Shaping a minibinder against a pyridoxamine 5'-phosphate oxidase family protein

A surface that mixes exposed backbone, greasy side chains and charges poses an awkward chemical problem: a binder has to cover the nonpolar parts while replacing the water it strips from the polar ones. The target here, a pyridoxamine 5'-phosphate oxidase family protein from Actinomycetes, presented such a surface, with beta strands beside an arginine-bearing helix.

Target sequence: MSVPVDLDELGQQLEAFGFAYLLTVGDGLRAHAVAVRPALADGQLVVEGLGRRTLANLQARPDVSLVWPPVEEGGYSLILDGRAASFHEESRGVRVAPEHAVLHRPAG

Starting binder, 70 residues long: SRRRRFAREQKRAFERALRRLERRDGGIRVEFEYDDEDNGFYFDVSGPPDREPDLLAFLRGLLAAELSLE

Predicted complex (target, then binder):
Amino acid sequence: MSVPVDLDELGQQLEAFGFAYLLTVGDGLRAHAVAVRPALADGQLVVEGLGRRTLANLQARPDVSLVWPPVEEGGYSLILDGRAASFHEESRGVRVAPEHAVLHRPAG
Amino acid sequence: SRRRRFAREQKRAFERALRRLERRDGGIRVEFEYDDEDNGFYFDVSGPPDREPDLLAFLRGLLAAELSLE
Repeated sequence: MSVPVDLDELGQQLEAFGFAYLLTVGDGLRAHAVAVRPALADGQLVVEGLGRRTLANLQARPDVSLVWPPVEEGGYSLILDGRAASFHEESRGVRVAPEHAVLHRPAG
Repeated sequence: SRRRRFAREQKRAFERALRRLERRDGGIRVEFEYDDEDNGFYFDVSGPPDREPDLLAFLRGLLAAELSLE
């Protein structure tokens, strides 16, 4: 079951969640997930302290997903699709421009 | 340490999720390995060419459905 999230309300939605998985795709269509704590700034999600492989994946394939798992068993996940918009060398960071977001809970 | 406990918990959660998924859809195989440099996980997803999934959509569903951790 998925409930659309208005991107204007993303900041409010994020208050209910902890960490997220940042999903990227590398060479050979090999997927990578790393736990991150994105911060919302100026309508973009800021992630810092990323490793070399995550940054290389995003530079080559900027389509990205973020999944915040439920804090409580049976709760909603927050799933966001976006695109790497800019990279910041000093902080080993990326800014993700959100494109689509939903709250998701499995049927059953 | 906190990092090692987190990685171990995530590994177990992924293993459970992958076993369920492969039983449900035996045409798709998912393997994963821990990436100690990024403290993350690689996933290799494969299947028949006419059924190759949108990798990000597939992993989003896996993580959202199977990983309810504090």

Every structure and binding effect described here was computed, and none was measured. In each round a script changed the best design so far, called the reference, and changes were carried forward only if they improved on it.

Round 1 changed the binder's glutamate 33 to aspartate, glycine 40 to serine, phenylalanine 41 to isoleucine and leucine 55 to tyrosine. In that order, the old residues formed a salt bridge with target Arg30, grazed His32 through Val34, paired backbones with Ala33 and rested on Ala31. For binding, the set was predicted to be detrimental. The variant could not be placed reliably, and no single change could be blamed.

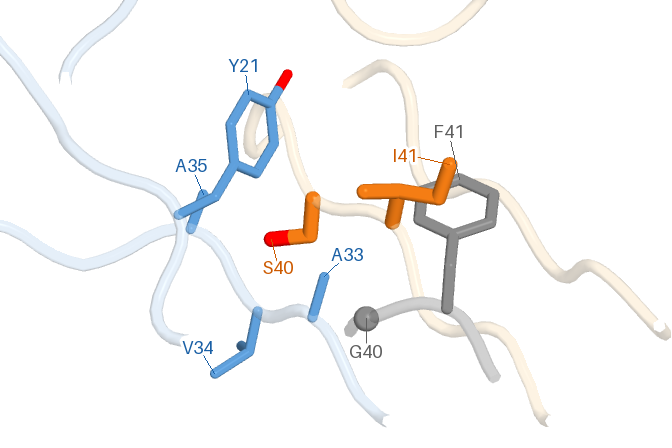
Phenylalanine 41 to isoleucine and glycine 40 to serine near target Tyr21, Ala33 and Val34, with old side chains gray, new ones orange and target residues blue. Throughout, dashed lines are the polar contacts of just the one model drawn; a bond that most other predictions lack is treated as absent in the text.

Round 2 changed aspartate 38 to asparagine in a binder loop. The aspartate touched target His32 and Gly51 and hydrogen-bonded to Thr54, including its backbone. The modelled grip loosened, and no dependable pose emerged. Asparagine is similar in size but neutral, so the charge probably mattered near the start of the target helix, where backbone NH groups welcome an anion.

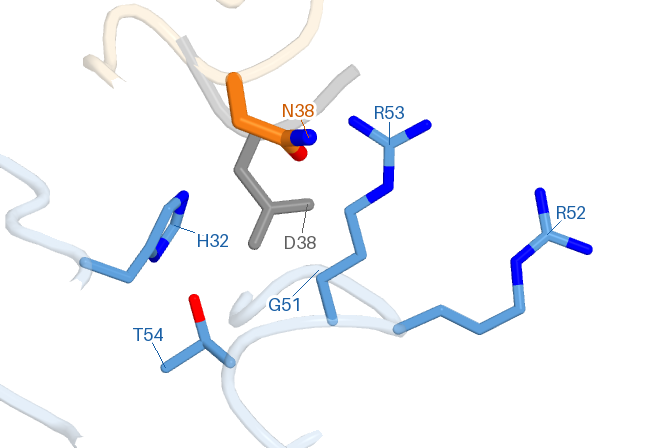
Aspartate 38 to asparagine, overlaid on the reference pose near target His32, Gly51 and Thr54.

Round 3 changed leucine 55 to proline in the binder's second helix, where the leucine lay against target Ala31. The variant was predicted to bind far more avidly and became the reference. Proline touched target Leu29 as well as Ala31, and binder Leu59 gained contact with target Leu23. Proline is often tolerated at the beginning of a helix, and its compact ring may have let this one settle closer.

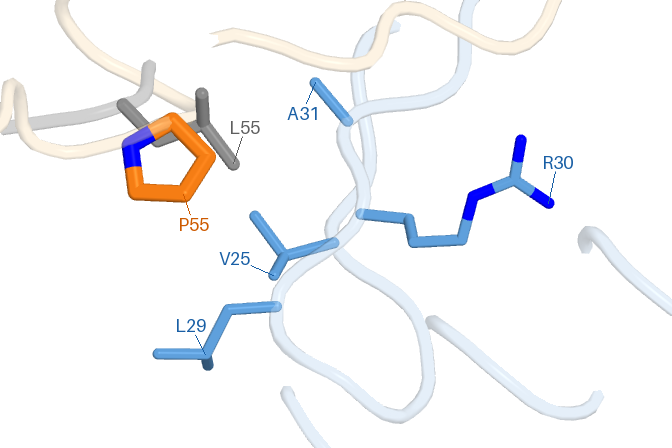
Leucine 55 to proline beside target Val25, Leu29 and Ala31.

Round 4 changed alanine 64 to tyrosine, farther along that helix. The alanine touched target Ile79 and made a backbone hydrogen bond to Ser77. The computed effect on binding was strongly detrimental. Tyrosine reached target Ile79 and His104, and binder Arg60 gained target Leu23, but the hydrogen bond vanished. The large ring may have held the backbone away.

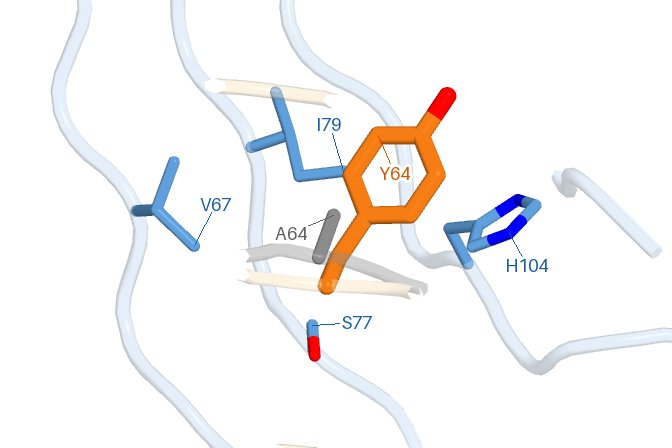
Alanine 64 to tyrosine near target Ser77, Ile79 and His104.

Round 5 changed the binder's aspartate 38 to glutamine. The aspartate now touched target His32, Gly51 and Arg53, bonding to the Arg53 and Thr54 backbone and the Thr54 side chain. The predicted hold weakened. Glutamine still bonded to Thr54, but its backbone partner became Gly51, and binder Gln10 lost its packing against target Tyr21. A short, charged group again seemed the better fit.

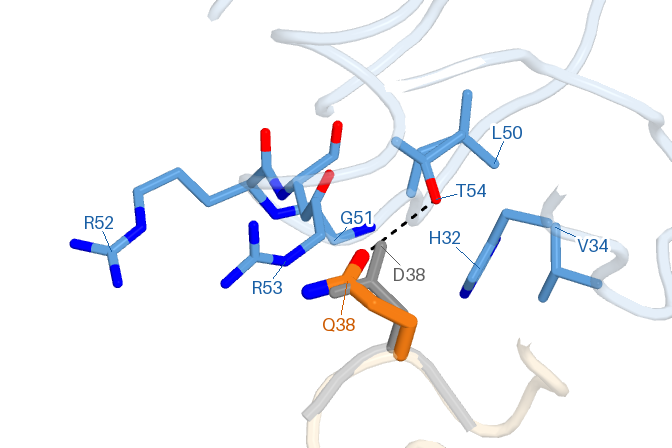
Aspartate 38 to glutamine beside target His32, Gly51, Arg53 and Thr54.

Round 6 changed glutamate 37 to methionine, replacing a binder loop residue that formed a salt bridge with target Arg52. The variant was expected to bind about as well as the reference and was not kept. Methionine lay along target Arg52 and Arg53. Either the bridge was worth little or the new packing compensated.

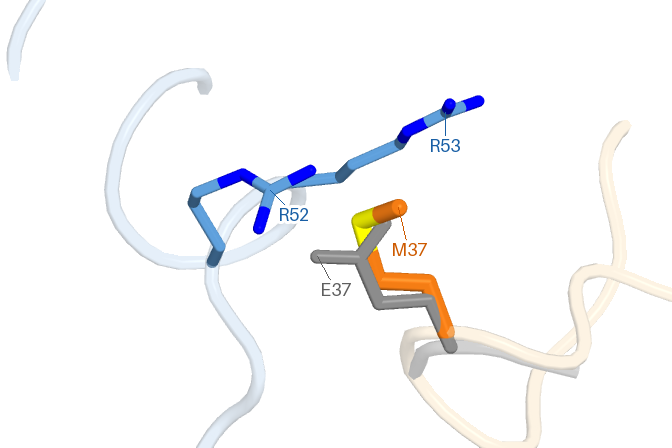
Glutamate 37 to methionine beside target Arg52 and Arg53.

Round 7 changed aspartate 35 to lysine on the binder's first strand. The aspartate hydrogen-bonded to target His32 and paired with the charge of Arg53. The change was predicted to be very harmful to binding, and it left the pose uncertain. Lysine probably turned attraction to the arginine into repulsion.

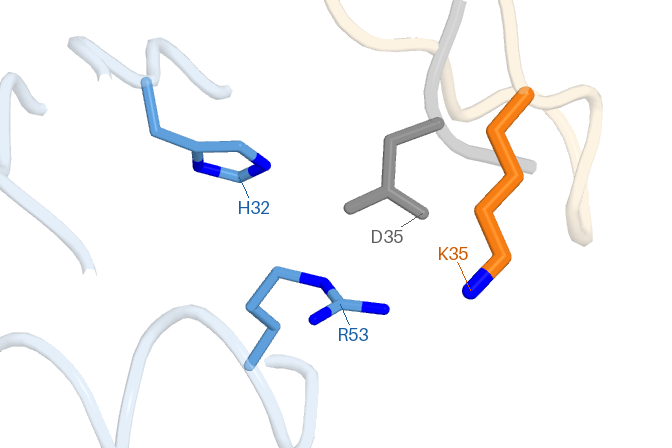
Aspartate 35 to lysine, overlaid on the reference pose near target His32 and Arg53.

Round 8 combined phenylalanine 14 to methionine, aspartate 35 to lysine, glutamate 37 to aspartate and arginine 60 to tyrosine. These binder residues had respectively met target Tyr21, His32 and Arg53, Arg52, and Ile79 and Asp81. The computed grip loosened greatly, with no reliable placement. The lysine had been damaging alone and may have sufficed here.

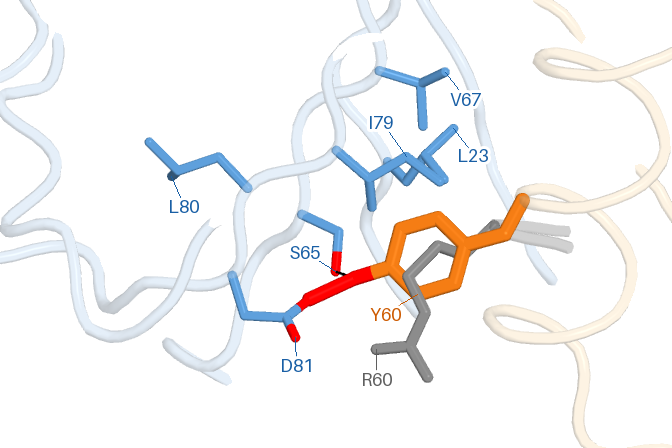
Arginine 60 to tyrosine near target Ser65, Ile79 and Asp81.

Round 9 changed the binder's phenylalanine 14 to asparagine, glycine 40 to asparagine, phenylalanine 41 to tyrosine and phenylalanine 43 to valine. The first had leaned on target Tyr21, the glycine brushed Ala33 and Val34, and the others paired backbones with Ala33 and Ala31. The variant was predicted to bind far less avidly. Without a trustworthy pose, contacts could not explain why.

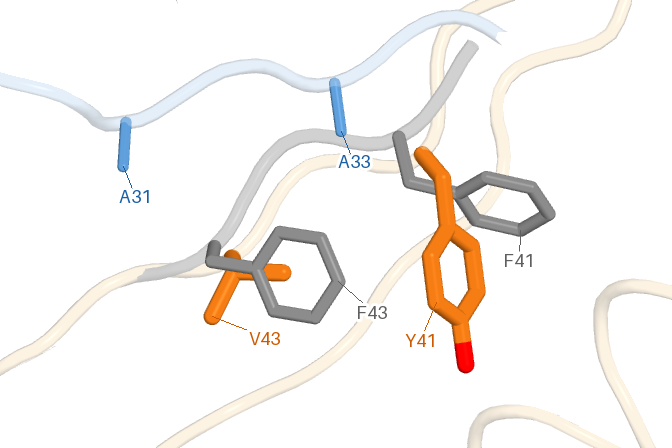
Phenylalanine 41 to tyrosine and phenylalanine 43 to valine, overlaid on the reference pose near target Ala31 and Ala33.

Round 10 changed leucine 63 to alanine in the binder's second helix, where the leucine covered target Tyr21, Leu23 and Val67. For modelled binding, this was detrimental. Alanine reached only Val67, although binder Asp44 gained packing against target Arg30. A methyl group was probably too small for this hydrophobic patch.

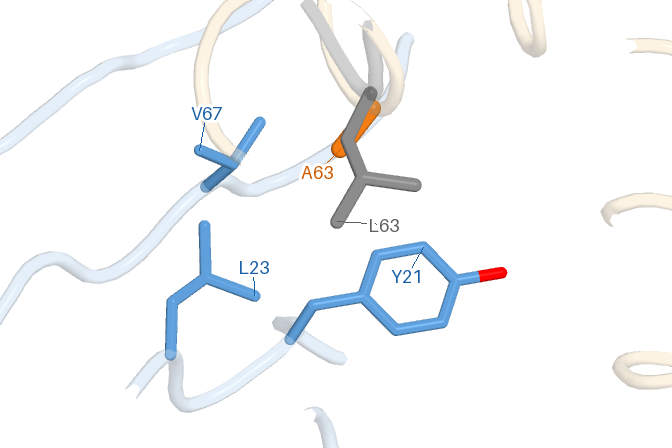
Leucine 63 to alanine facing target Tyr21, Leu23 and Val67.

Round 11 changed aspartate 44 to glutamine on the binder's second strand, at a salt bridge with target Arg30. The predicted grip slackened. Glutamine still touched the arginine, which suggested that contact was a poor substitute for opposite charge.

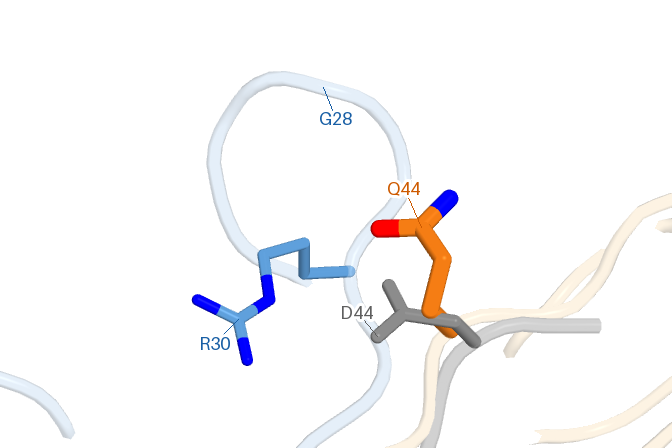
Aspartate 44 to glutamine near target Gly28 and Arg30.

Round 12 changed glycine 40 to serine on the same strand, where the glycine only skimmed target Ala33 and Val34. The variant was expected to bind more avidly and became the reference. Serine nestled against target His32 and Val34 and hydrogen-bonded to the histidine, which lost its contacts with binder Asp35 and Asp38. The small hydroxyl was perhaps a better-placed partner. Its companions in round 1 may have masked this benefit.

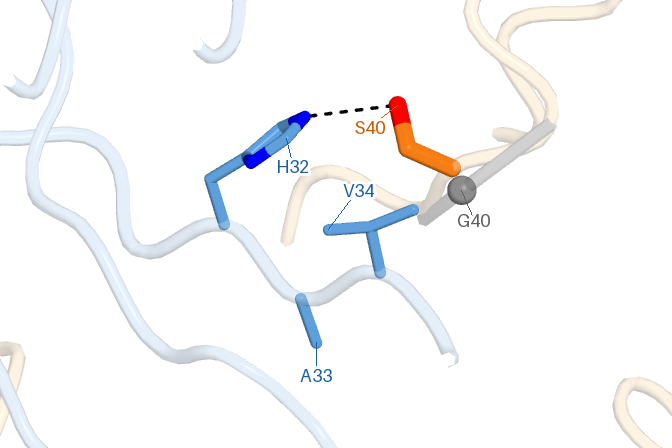
Glycine 40 to serine beside target His32, Ala33 and Val34.

Round 13 changed proline 53 to glutamate at a binder loop position with no lasting target contact. The predicted effect on binding was severely detrimental. Glutamate found no steady partner either, while binder Leu56 gained target Asp63 and binder Leu63 lost target Val67. These shifts hardly explained so large a loss, but the proline may have braced the loop leading into the second helix.

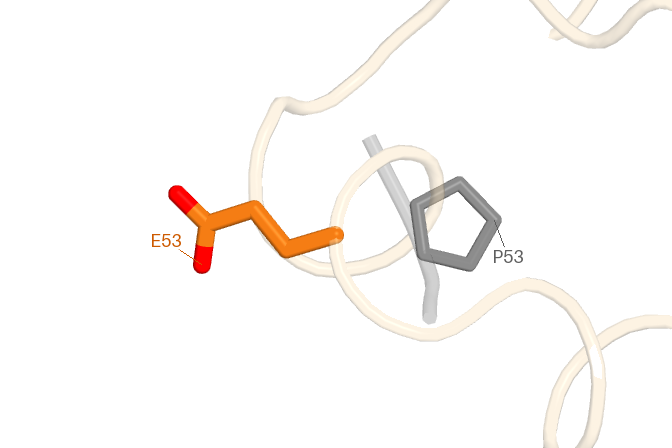
Proline 53 to glutamate, with the old binder overlaid on the new pose and no target residue near enough to draw.

Round 14 changed the binder's glutamine 10 to phenylalanine, phenylalanine 43 to tryptophan, arginine 60 to glutamine and leucine 63 to lysine. On the target, the glutamine had bonded to Tyr21, the phenylalanine paired backbones with Ala31, the arginine engaged Ser65, Ile79 and Asp81, and the leucine covered Tyr21, Leu23 and Val67. The modelled hold weakened sharply, and no convincing pose remained. A charge on the hydrophobic patch was one of several possible causes.

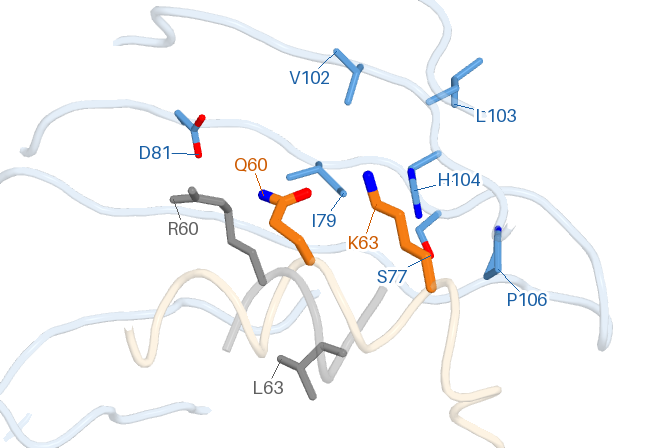
Leucine 63 to lysine and arginine 60 to glutamine, overlaid on the reference pose near target Ser77, Ile79 and Asp81.

Round 15 changed the binder's isoleucine 28 to leucine, phenylalanine 32 to isoleucine, asparagine 39 to glutamate and leucine 67 to valine. The first two had no persistent target contact, the asparagine grazed target Val34, and the leucine, in a loop, touched Tyr21. The variant was predicted to bind more avidly, and all four changes entered the reference. Contacts at the first three positions stayed as they were, while the valine let go of target Tyr21 and binder Phe6 lost target Phe19. The contacts did not explain the gain, and no change could be credited alone.

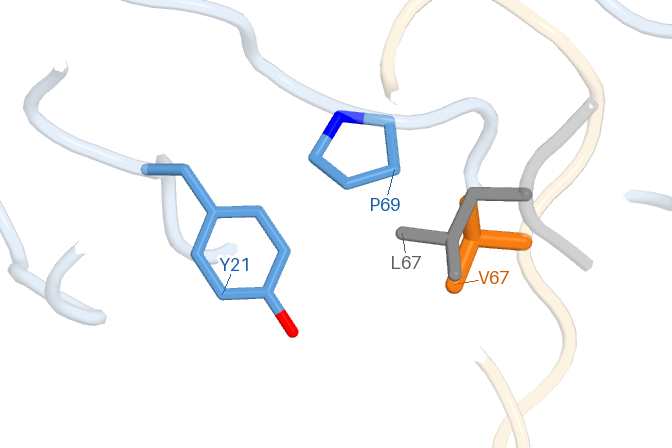
Leucine 67 to valine near target Tyr21 and Pro69.

Round 16 changed the binder's glutamate 33 to aspartate, aspartate 38 to tryptophan, phenylalanine 41 to asparagine and arginine 60 to asparagine. Their target partners had included Arg30, Thr54, Ala33 and Asp81, respectively. The set was computed to be highly detrimental to binding. The binder took a different pose, with the tryptophan against target Pro4 and His100, binder Asn41 brushing target Ile79, and the other two lacking steady partners. Disturbing several anchors together probably undid the original fit.

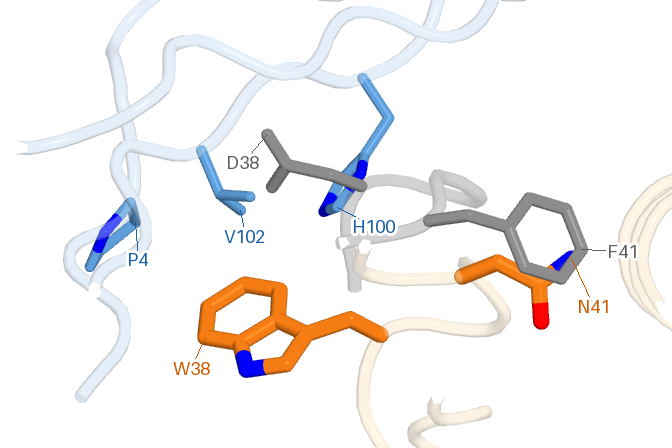
Aspartate 38 to tryptophan and phenylalanine 41 to asparagine, with the old binder overlaid on the new pose near target Pro4, His100 and Val102.

Round 17 repeated leucine 63 to alanine on the updated reference, where the leucine still spanned target Tyr21, Leu23 and Val67. The predicted grip loosened greatly. Alanine again kept only Val67, and binder Tyr42 lost a hydrogen bond to target Asn57. As before, the patch appeared to need a larger nonpolar side chain.

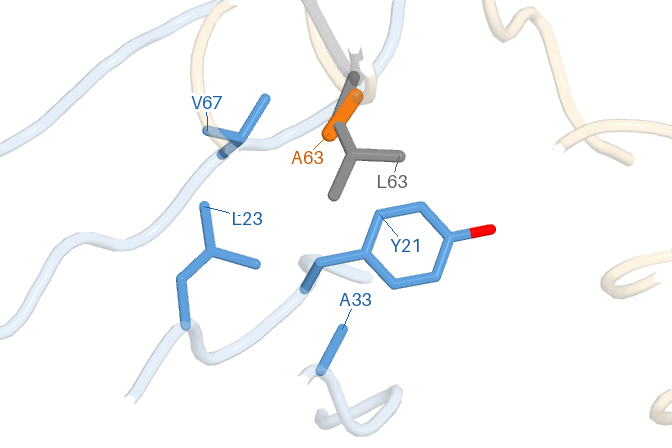
Leucine 63 to alanine among target Tyr21, Leu23, Ala33 and Val67.

Round 18 changed the binder's aspartate 35 to tryptophan, tyrosine 42 to tryptophan, leucine 59 to tyrosine and leucine 69 to methionine. On the target, the aspartate had paired with Arg53, the tyrosine met Arg30, His32 and Asn57, the first leucine touched Leu23, Ala31 and His32, and the second touched Phe19. The variant was expected to bind far less avidly. Its placement was unresolved, so crowding by the larger rings remained a guess.

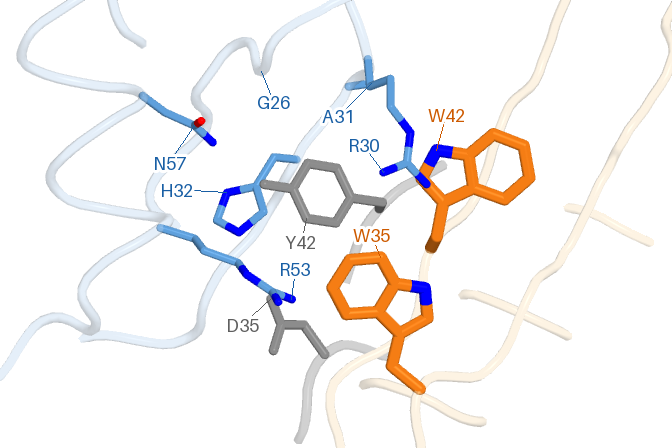
Tyrosine 42 to tryptophan and aspartate 35 to tryptophan, overlaid on the reference pose near target Arg30, His32, Arg53 and Asn57.

Round 19 changed the binder's aspartate 44 to tyrosine, again at the salt bridge with target Arg30. For predicted binding, this was detrimental. Tyrosine lay against the arginine, and binder Glu33 also lost its bridge to it. As with glutamine, the missing negative charge was the likely cause.

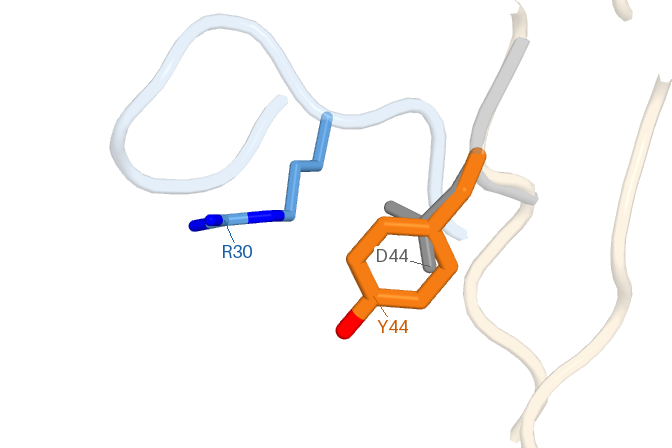
Aspartate 44 to tyrosine beside target Arg30.

The best design was the reference from round 15, carrying leucine 55 to proline, glycine 40 to serine and that round's four changes. It was predicted to bind far better than the start, with a confidently modelled interface.

Final binder sequence: SRRRRFAREQKRAFERALRRLERRDGGLRVEIEYDDEDESFYFDVSGPPDREPDPLAFLRGLLAAEVSLE

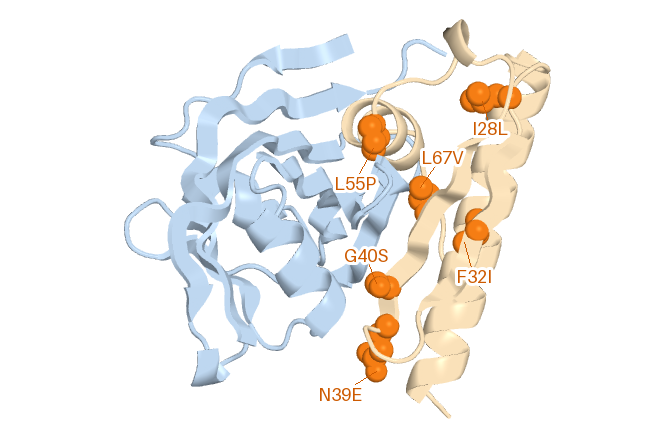
The whole final complex, with the target pale blue, the binder pale orange and side chains that differ from the start as orange spheres.

The predictions favored a binder strand whose backbone, at Phe41 and Phe43, paired with target Ala33 and Ala31, supported by a small hydroxyl at binder position 40 for target His32. Around it they favored acids: binder Asp35 for target Arg53, binder Asp44 for target Arg30, and binder Asp38 for the backbone around target Thr54. Along the binder's second helix, they favored compact proline at 55, a full-sized hydrophobic residue at 63 and a small one at 64, with Pro53 kept in the preceding loop. Binder Tyr42, Leu56, Leu59 and Arg60 also lined the interface, though none was tested alone. The changes to avoid were neutralizing or reversing those acids, trimming Leu63, adding bulk at Ala64 and swapping Pro53 for an acid.